# Mutating a minibinder against a cupin domain-containing protein

The binder covers a surface of loops and neighbouring strands on a cupin domain-containing protein from Actinomycetota, including the target's C-terminal stretch. It is a 67-residue minibinder with two helices and a tail. All structures and binding changes are computed, reflecting how a structure prediction model rates each variant's interface.

Target sequence: MKMFVRRHFLIATFVLVSIAGCANESSTAPAVSSQNLLDKVDYTILGDKFSYPATDSPQITSAVITIPAGKETGWHLHEAPLYAYILEGVLEVTYKKVDGTEITNTYNSGEAIMEALQIEHNGKNNTKSDVKILVVSIGSPDLQNTVKLP

Starting binder: SPEEIYFRFKEFVLLFQRYLSSTGNASPEQVELLETLIDREIEMRRALREWSAAGGGNFKEKNEREI

Here is the predicted structure of the unmutated complex.
């Protein structure tokens, strides 16, 4: 696999609705707003490019994973692209590549990632409270969303 | 059975990947071999599912976590 890492600069356009007014100006009314978590990303958290599965039969699987204090997922990998959003807690993930690279990342509540694809990793909760993760696997009939390593 | 052969091959591929990760010095040729083996495993899985769906076998995936 050729690893050609392209860093896309996510230009966070802050749409600030600021109203500077004289004394006695009314407050702004609440409005619909948004904040990007991911924006048109085509790479995993480790910087590898990925593609949607080539299928006419998509299989979306989603769940909330709870990792109790002091517990871990175990070593595994994904064949299907996986979106993860940290609902609560602090998740530590260690990645181990076949070239000897070992990376440990920390993901906090409110962060979204596209998880590593075909790369073994292990998620640990080194804190004293639950970690909860919303996951969405973008799968197909021929891909296994999660493969446990022996 | 074809199912047993597939699961032994899948285990081999996973052990090979874990071996390369544990040594941490995979050559470009070993990386390419691993990528090829992964592709073949997925192709075998698909072929066995299609054969089973046509009434030829009873292939079932097992021990997979959905997430």

Mutations are always in the binder, and each trial modifies the template, the best design so far.

## 1. A26P+I38R

Ala26, in the loop between the helices, rests on target Val98, and Ile38 in helix 2 lies against target Gln118. The variant is predicted to bind more tightly and becomes the template. Pro26 also reaches target Asp99, Arg38 adds a hydrogen bond to the Gln118 backbone, and binder Asn25 pairs its backbone with Asp99. A stiffer loop, the arginine's bond, or both may help.

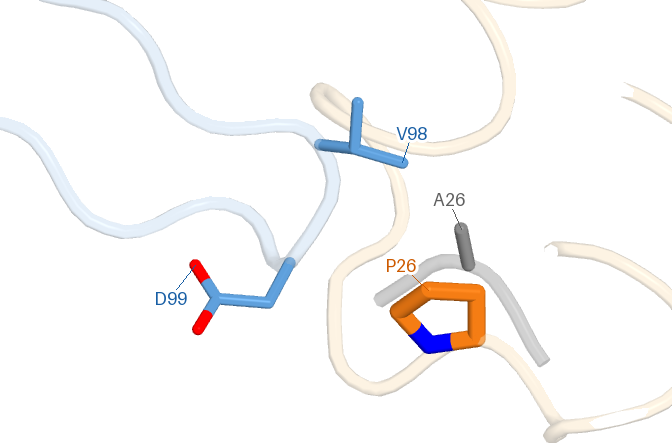
A26P beside target Val98 and Asp99, with the old side chain gray, the new one orange and target residues blue. These views use one predicted model apiece and draw its polar contacts as dashes; only those that persist from model to model count as bonds in the text.

## 2. L14Q+R49K

Leu14 in helix 1 touches target Val147 and Leu149; Arg49 in helix 2 bonds to the target's Pro141 backbone and Asp142 carboxylate. Predicted binding weakens. Gln14 loses Val147, and Lys49 keeps the backbone bond but not the salt bridge. Either loss could account for the decline.

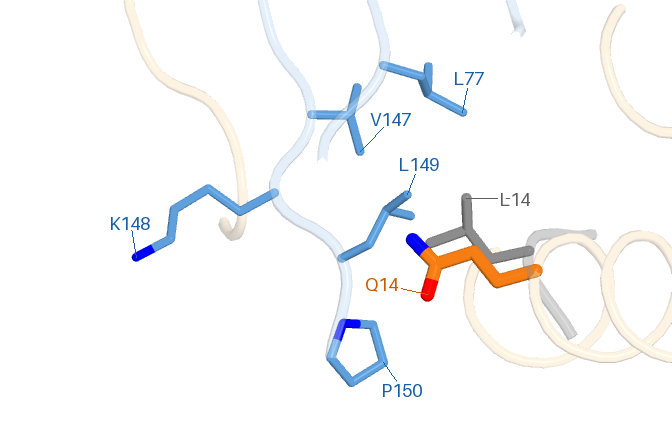
L14Q near target Val147, Leu149 and Pro150.

## 3. N25D+I42Y

Loop residue Asn25 shares a backbone hydrogen bond with target Asp99, while Ile42 in helix 2 grazes target Glu79, Asp142 and Leu143. This pair comes out behind in the prediction. The bond survives and Tyr42 settles against Asp142 and Leu143, so the contacts give no clear explanation, though Asp25 may repel Asp99.

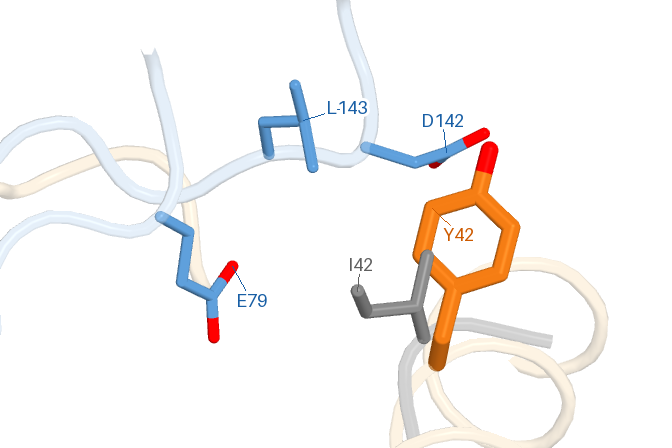
I42Y beside target Glu79, Asp142 and Leu143.

## 4. L14R+R45E

Leu14 sits on target Val147 and Leu149. Arg45 in helix 2 forms a salt bridge with target Glu79, bonds to the Asp142 backbone and touches Gln144. By the model, the variant is far less likely to bind. No reliable pose emerges; plausibly Glu45 repels Glu79, while Arg14 brings charge to a nonpolar patch.

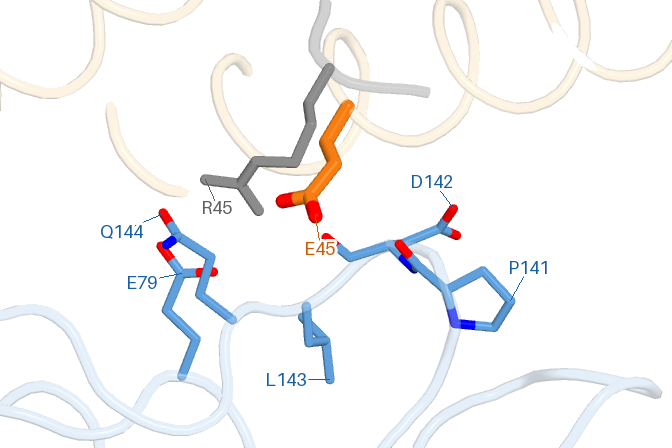
R45E among target Glu79, Asp142 and Gln144.

## 5. L14I+L20M

In helix 1, Leu14 meets target Val147 and Leu149, and Leu20 meets target Val98. The variant is predicted to bind more weakly. Met20 retains Val98, but Ile14 loses Val147, and binder Arg49 loses its salt bridge. Side-chain shape may matter at position 14, beyond hydrophobicity alone.

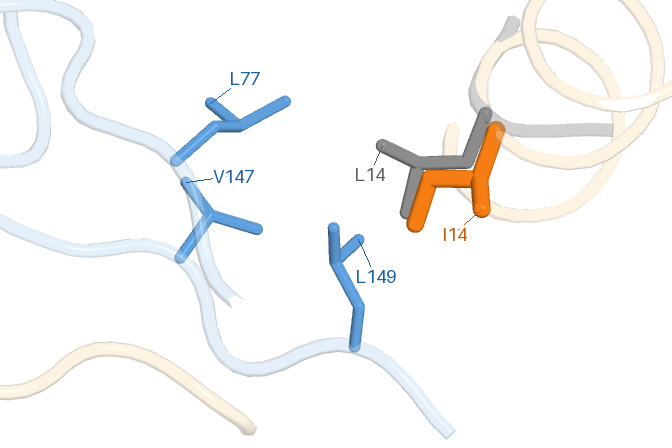
L14I near target Leu77, Val147 and Leu149.

## 6. R38V+E64V

Arg38 and the tail's Glu64 hydrogen-bond to the target backbone at Gln118 and Lys148, respectively. The prediction puts this variant far behind. Both valines only skim the target, probably because they are short and lack side-chain hydrogen-bonding groups.

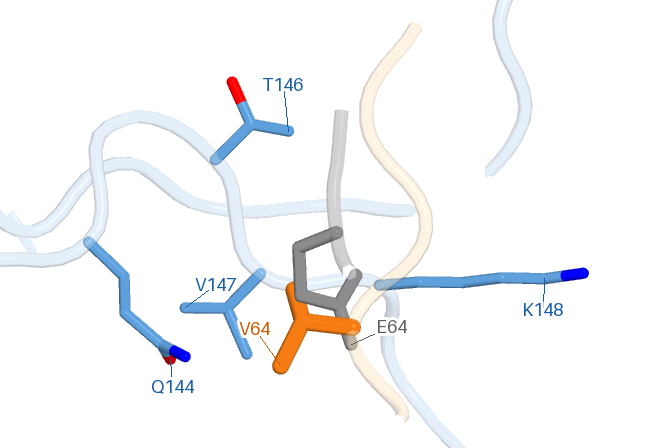
E64V beside target Val147 and Lys148.

## 7. Q17D+P26K

Gln17 in helix 1 bonds to the target's Gln118 backbone, and Pro26 covers target Val98 and Asp99. Modelled binding is much weaker, and the binder's placement is uncertain. Aspartate cannot donate glutamine's hydrogen bond and lysine may loosen the loop, but their effects cannot be separated.

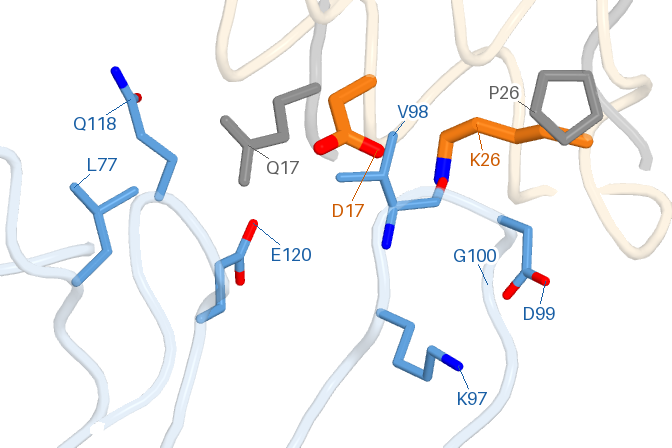
Q17D+P26K with target Val98, Asp99, Gln118 and Glu120.

## 8. Q17A+R46D

Gln17 engages the target's Gln118 backbone, while Arg46 in helix 2 forms a salt bridge with target Asp142. The model finds binding far less likely and settles on no dependable arrangement. Alanine removes a hydrogen-bond donor, and Asp46 probably repels Asp142.

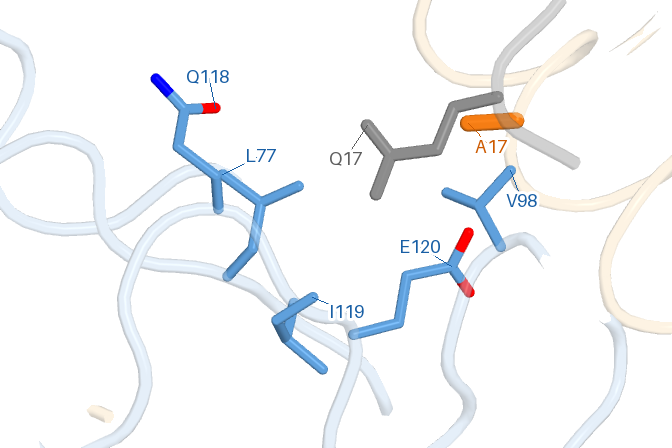
Q17A near target Val98, Gln118 and Glu120.

## 9. K10Q+L34E

Lys10 in helix 1 hydrogen-bonds to target Gln144, and Leu34 in helix 2 leans on target Val98. The variant falls far behind in the prediction. Its pose is unresolved; a carboxylate against nonpolar Val98 is a plausible cause, although losing the lysine may contribute.

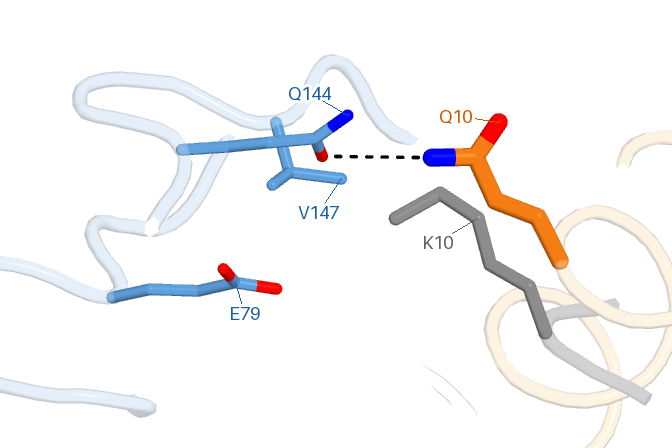
K10Q near target Glu79, Gln144 and Val147.

## 10. R46D+R65A

Arg46 pairs with target Asp142, whereas Arg65 in the tail only brushes target Thr146. Binding is predicted to be much weaker, with no trustworthy pose. R46D is shared with trial 8, which suggests repulsion from Asp142, though neither trial isolates it.

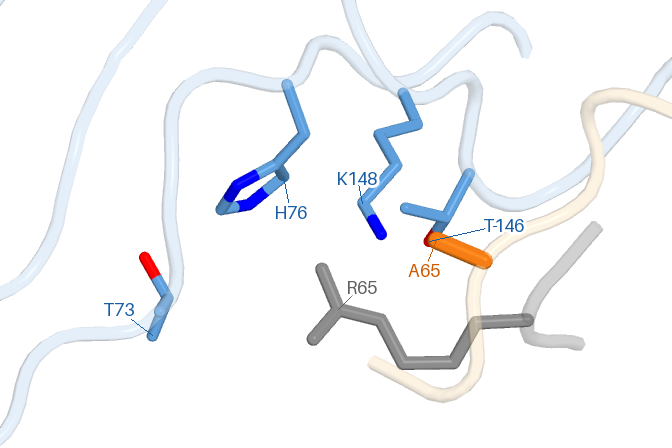
R65A near target Thr146 and Lys148.

## 11. R45Q+E66L

Arg45 links target Glu79, Asp142 and Gln144; the tail's Glu66 lightly touches target Ser137, Asn145 and Thr146. This variant is much less likely to bind, by the model. Its contacts cannot be assigned, but the outcome hints that even a neutral replacement for Arg45 is costly.

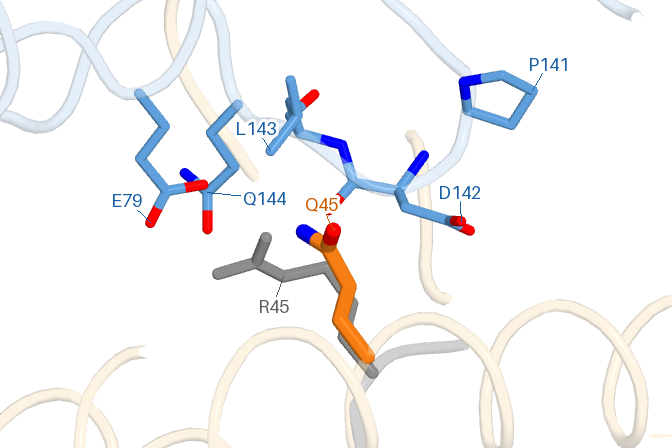
R45Q among target Glu79, Asp142 and Gln144.

## 12. R65I+I67V

Arg65 makes slight contact with target Thr146, and the terminal Ile67 rests on the target's Ile65. The variant is predicted to bind much more tightly and becomes the template. The tail rearranges: binder Ile65 lies on the target's strand residues Thr61, Val135 and Ser137, Val67 moves to target Thr73 and His76, and binder Asn63 gains a backbone hydrogen bond to target Asn145. This packing apparently outweighs the contacts that binder Lys10 and Arg45 lose with target Gln144.

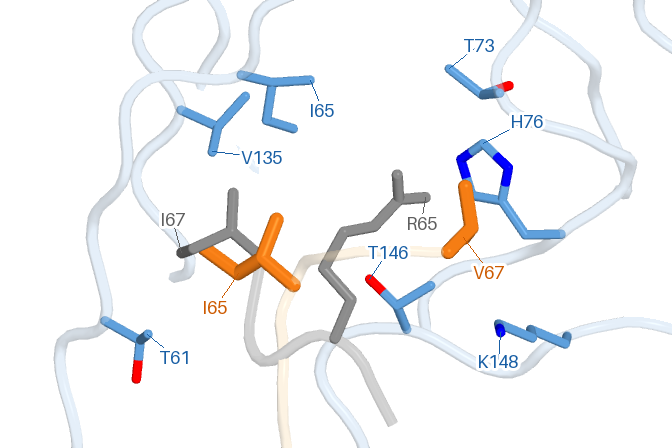
R65I+I67V, with the old binder laid onto the new pose, near target Thr61, Thr73, His76 and Val135.

## 13. R49K+N63G

Arg49 holds target Pro141 and Asp142. Asn63 bonds to the target backbone at Leu143 and Asn145 and lies against Gln144. The pair comes out behind in the prediction. Gly63 has no lasting contact, and Lys49 again lacks the salt bridge, suggesting that arginine's broader head group is better at spanning Pro141 and Asp142.

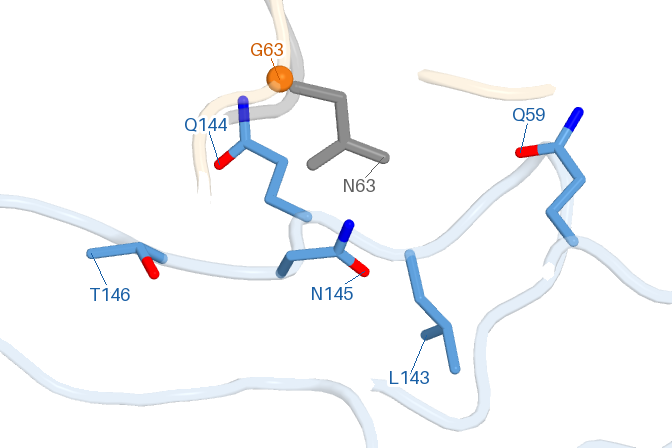
N63G beside target Leu143, Gln144 and Asn145.

## 14. E41R+N63H

Glu41 in helix 2 sits near the like-charged target Glu79, and Asn63 contacts target Leu143 through Asn145. The model expects weaker binding. Arg41 gains a salt bridge to Glu79 and a hydrogen bond to Gln144, but binder Arg45 loses its own bridge, and His63 scarcely reaches Gln144. The new bridge may merely replace the old while the tail loses its grip.

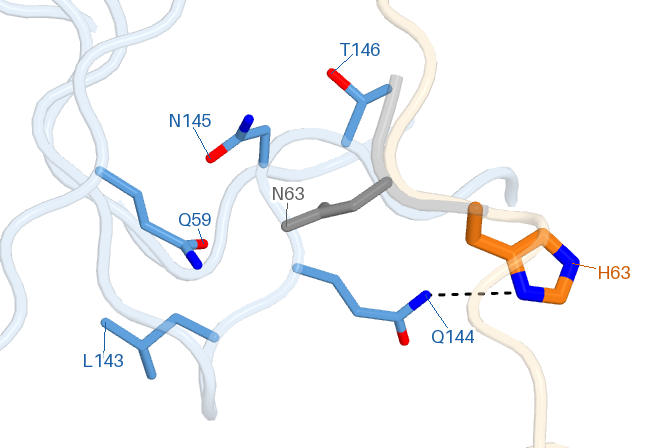
N63H beside target Leu143, Gln144 and Asn145.

## 15. R18L+N63R

Arg18 in helix 1 pairs with target Glu120, touches Leu149 and bonds to the Pro150 backbone; Asn63 bonds to target Leu143 and Asn145. Predicted binding drops sharply, leaving no credible pose. Leucine cannot make Arg18's polar contacts, and arginine may be too long for position 63.

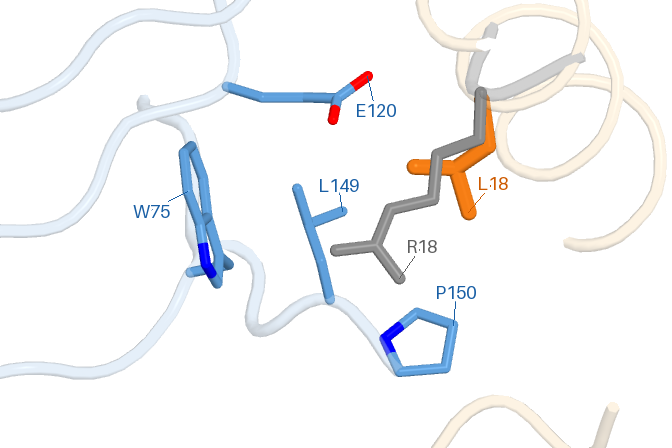
R18L among target Trp75, Glu120, Leu149 and Pro150.

## 16. L14W+V67D

Leu14 now covers target Val147, Leu149 and Pro150, and Val67 touches target Thr73 and His76. The variant lands far behind in the prediction. Trp14 loses Val147, Asp67 leaves the valine's site, and binder Gln17 and Arg18 lose their bonds to the target backbone. Bulk may shift helix 1, while charge may dislodge the tail's tip.

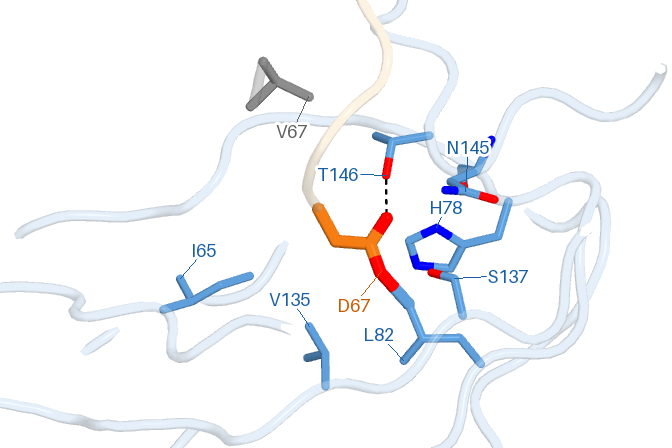
V67D, with the old binder laid onto the new pose, near target Ile65, Leu82 and Val135.

## 17. S21R+R38K

Ser21 in helix 1 nestles against target Val98, sharing a backbone hydrogen bond, and Arg38 engages target Gln118. By the model, binding becomes far less likely. Arg21 reaches target Glu120 but leaves Val98 and approaches the positive Lys96. Lys38 still bonds to Gln118, yet binder Gln17 and Asn25 lose their bonds to the target backbone, perhaps because Arg21 crowds this region.

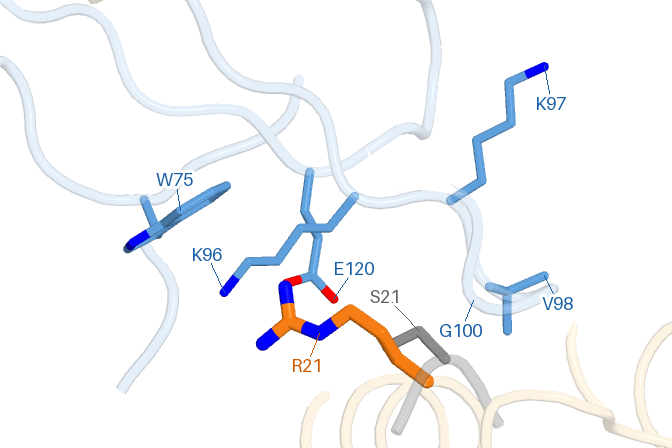
S21R among target Lys96, Val98 and Glu120.

## 18. I42L+E64R

Ile42 only skirts target Glu79, Asp142 and Leu143, and Glu64 now hardly meets target Asn145 and Thr146. The variant is predicted to bind much more weakly. Leu42 rests on Asp142 and Arg64 stays peripheral, so the contacts do not explain the large drop.

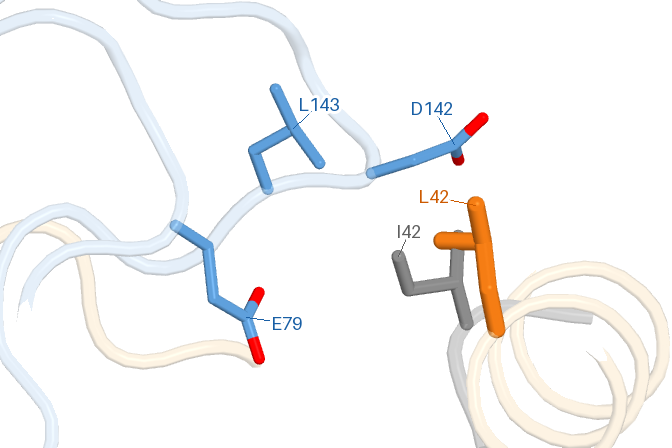
I42L beside target Glu79, Asp142 and Leu143.

## The resulting design

The best design comes from trial 12, carries A26P+I38R+R65I+I67V, and is predicted to bind much more tightly than the starting binder.

Final binder: SPEEIYFRFKEFVLLFQRYLSSTGNPSPEQVELLETLRDREIEMRRALREWSAAGGGNFKEKNEIEV

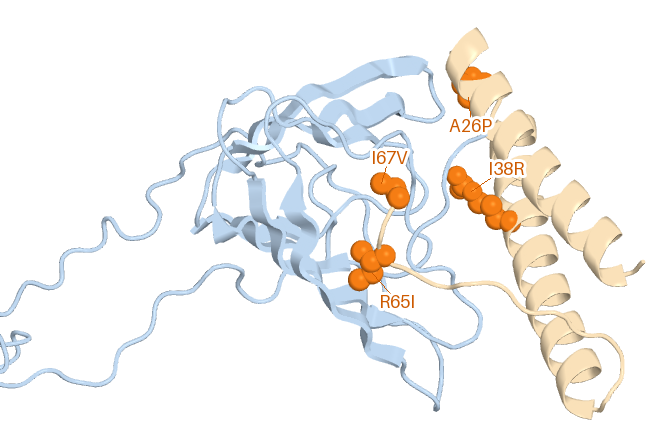
The final complex, with the target pale blue, the binder pale orange and side chains that differ from the start as orange spheres.

## What this target wants from a binder

Because all mutations come in pairs, preferences at single positions are inferences. The predictions favor arginines at binder positions 18, 45, 46 and 49, facing the target's acidic Glu120, Glu79 and Asp142. They also favor side chains that hydrogen-bond to the target backbone: Gln17 and Arg38 at target Gln118, and Asn63 at target Leu143 and Asn145.

Close packing supplies the rest. Binder Leu20, a small Ser21, Pro26 and Leu34 surround target Val98, and Leu14 fits target Val147, Leu149 and Pro150. In the tail, the predictions favor branched nonpolar residues, with binder Ile65 on the target's strands and Val67 against target Thr73 and His76.

The model's results argue against acidic residues facing the target's carboxylates, lysine in place of Arg49, added charge at positions 21, 34 or 67, and replacing Leu14 or Asn63. A new salt bridge is not expected to help if it costs existing backbone hydrogen bonds.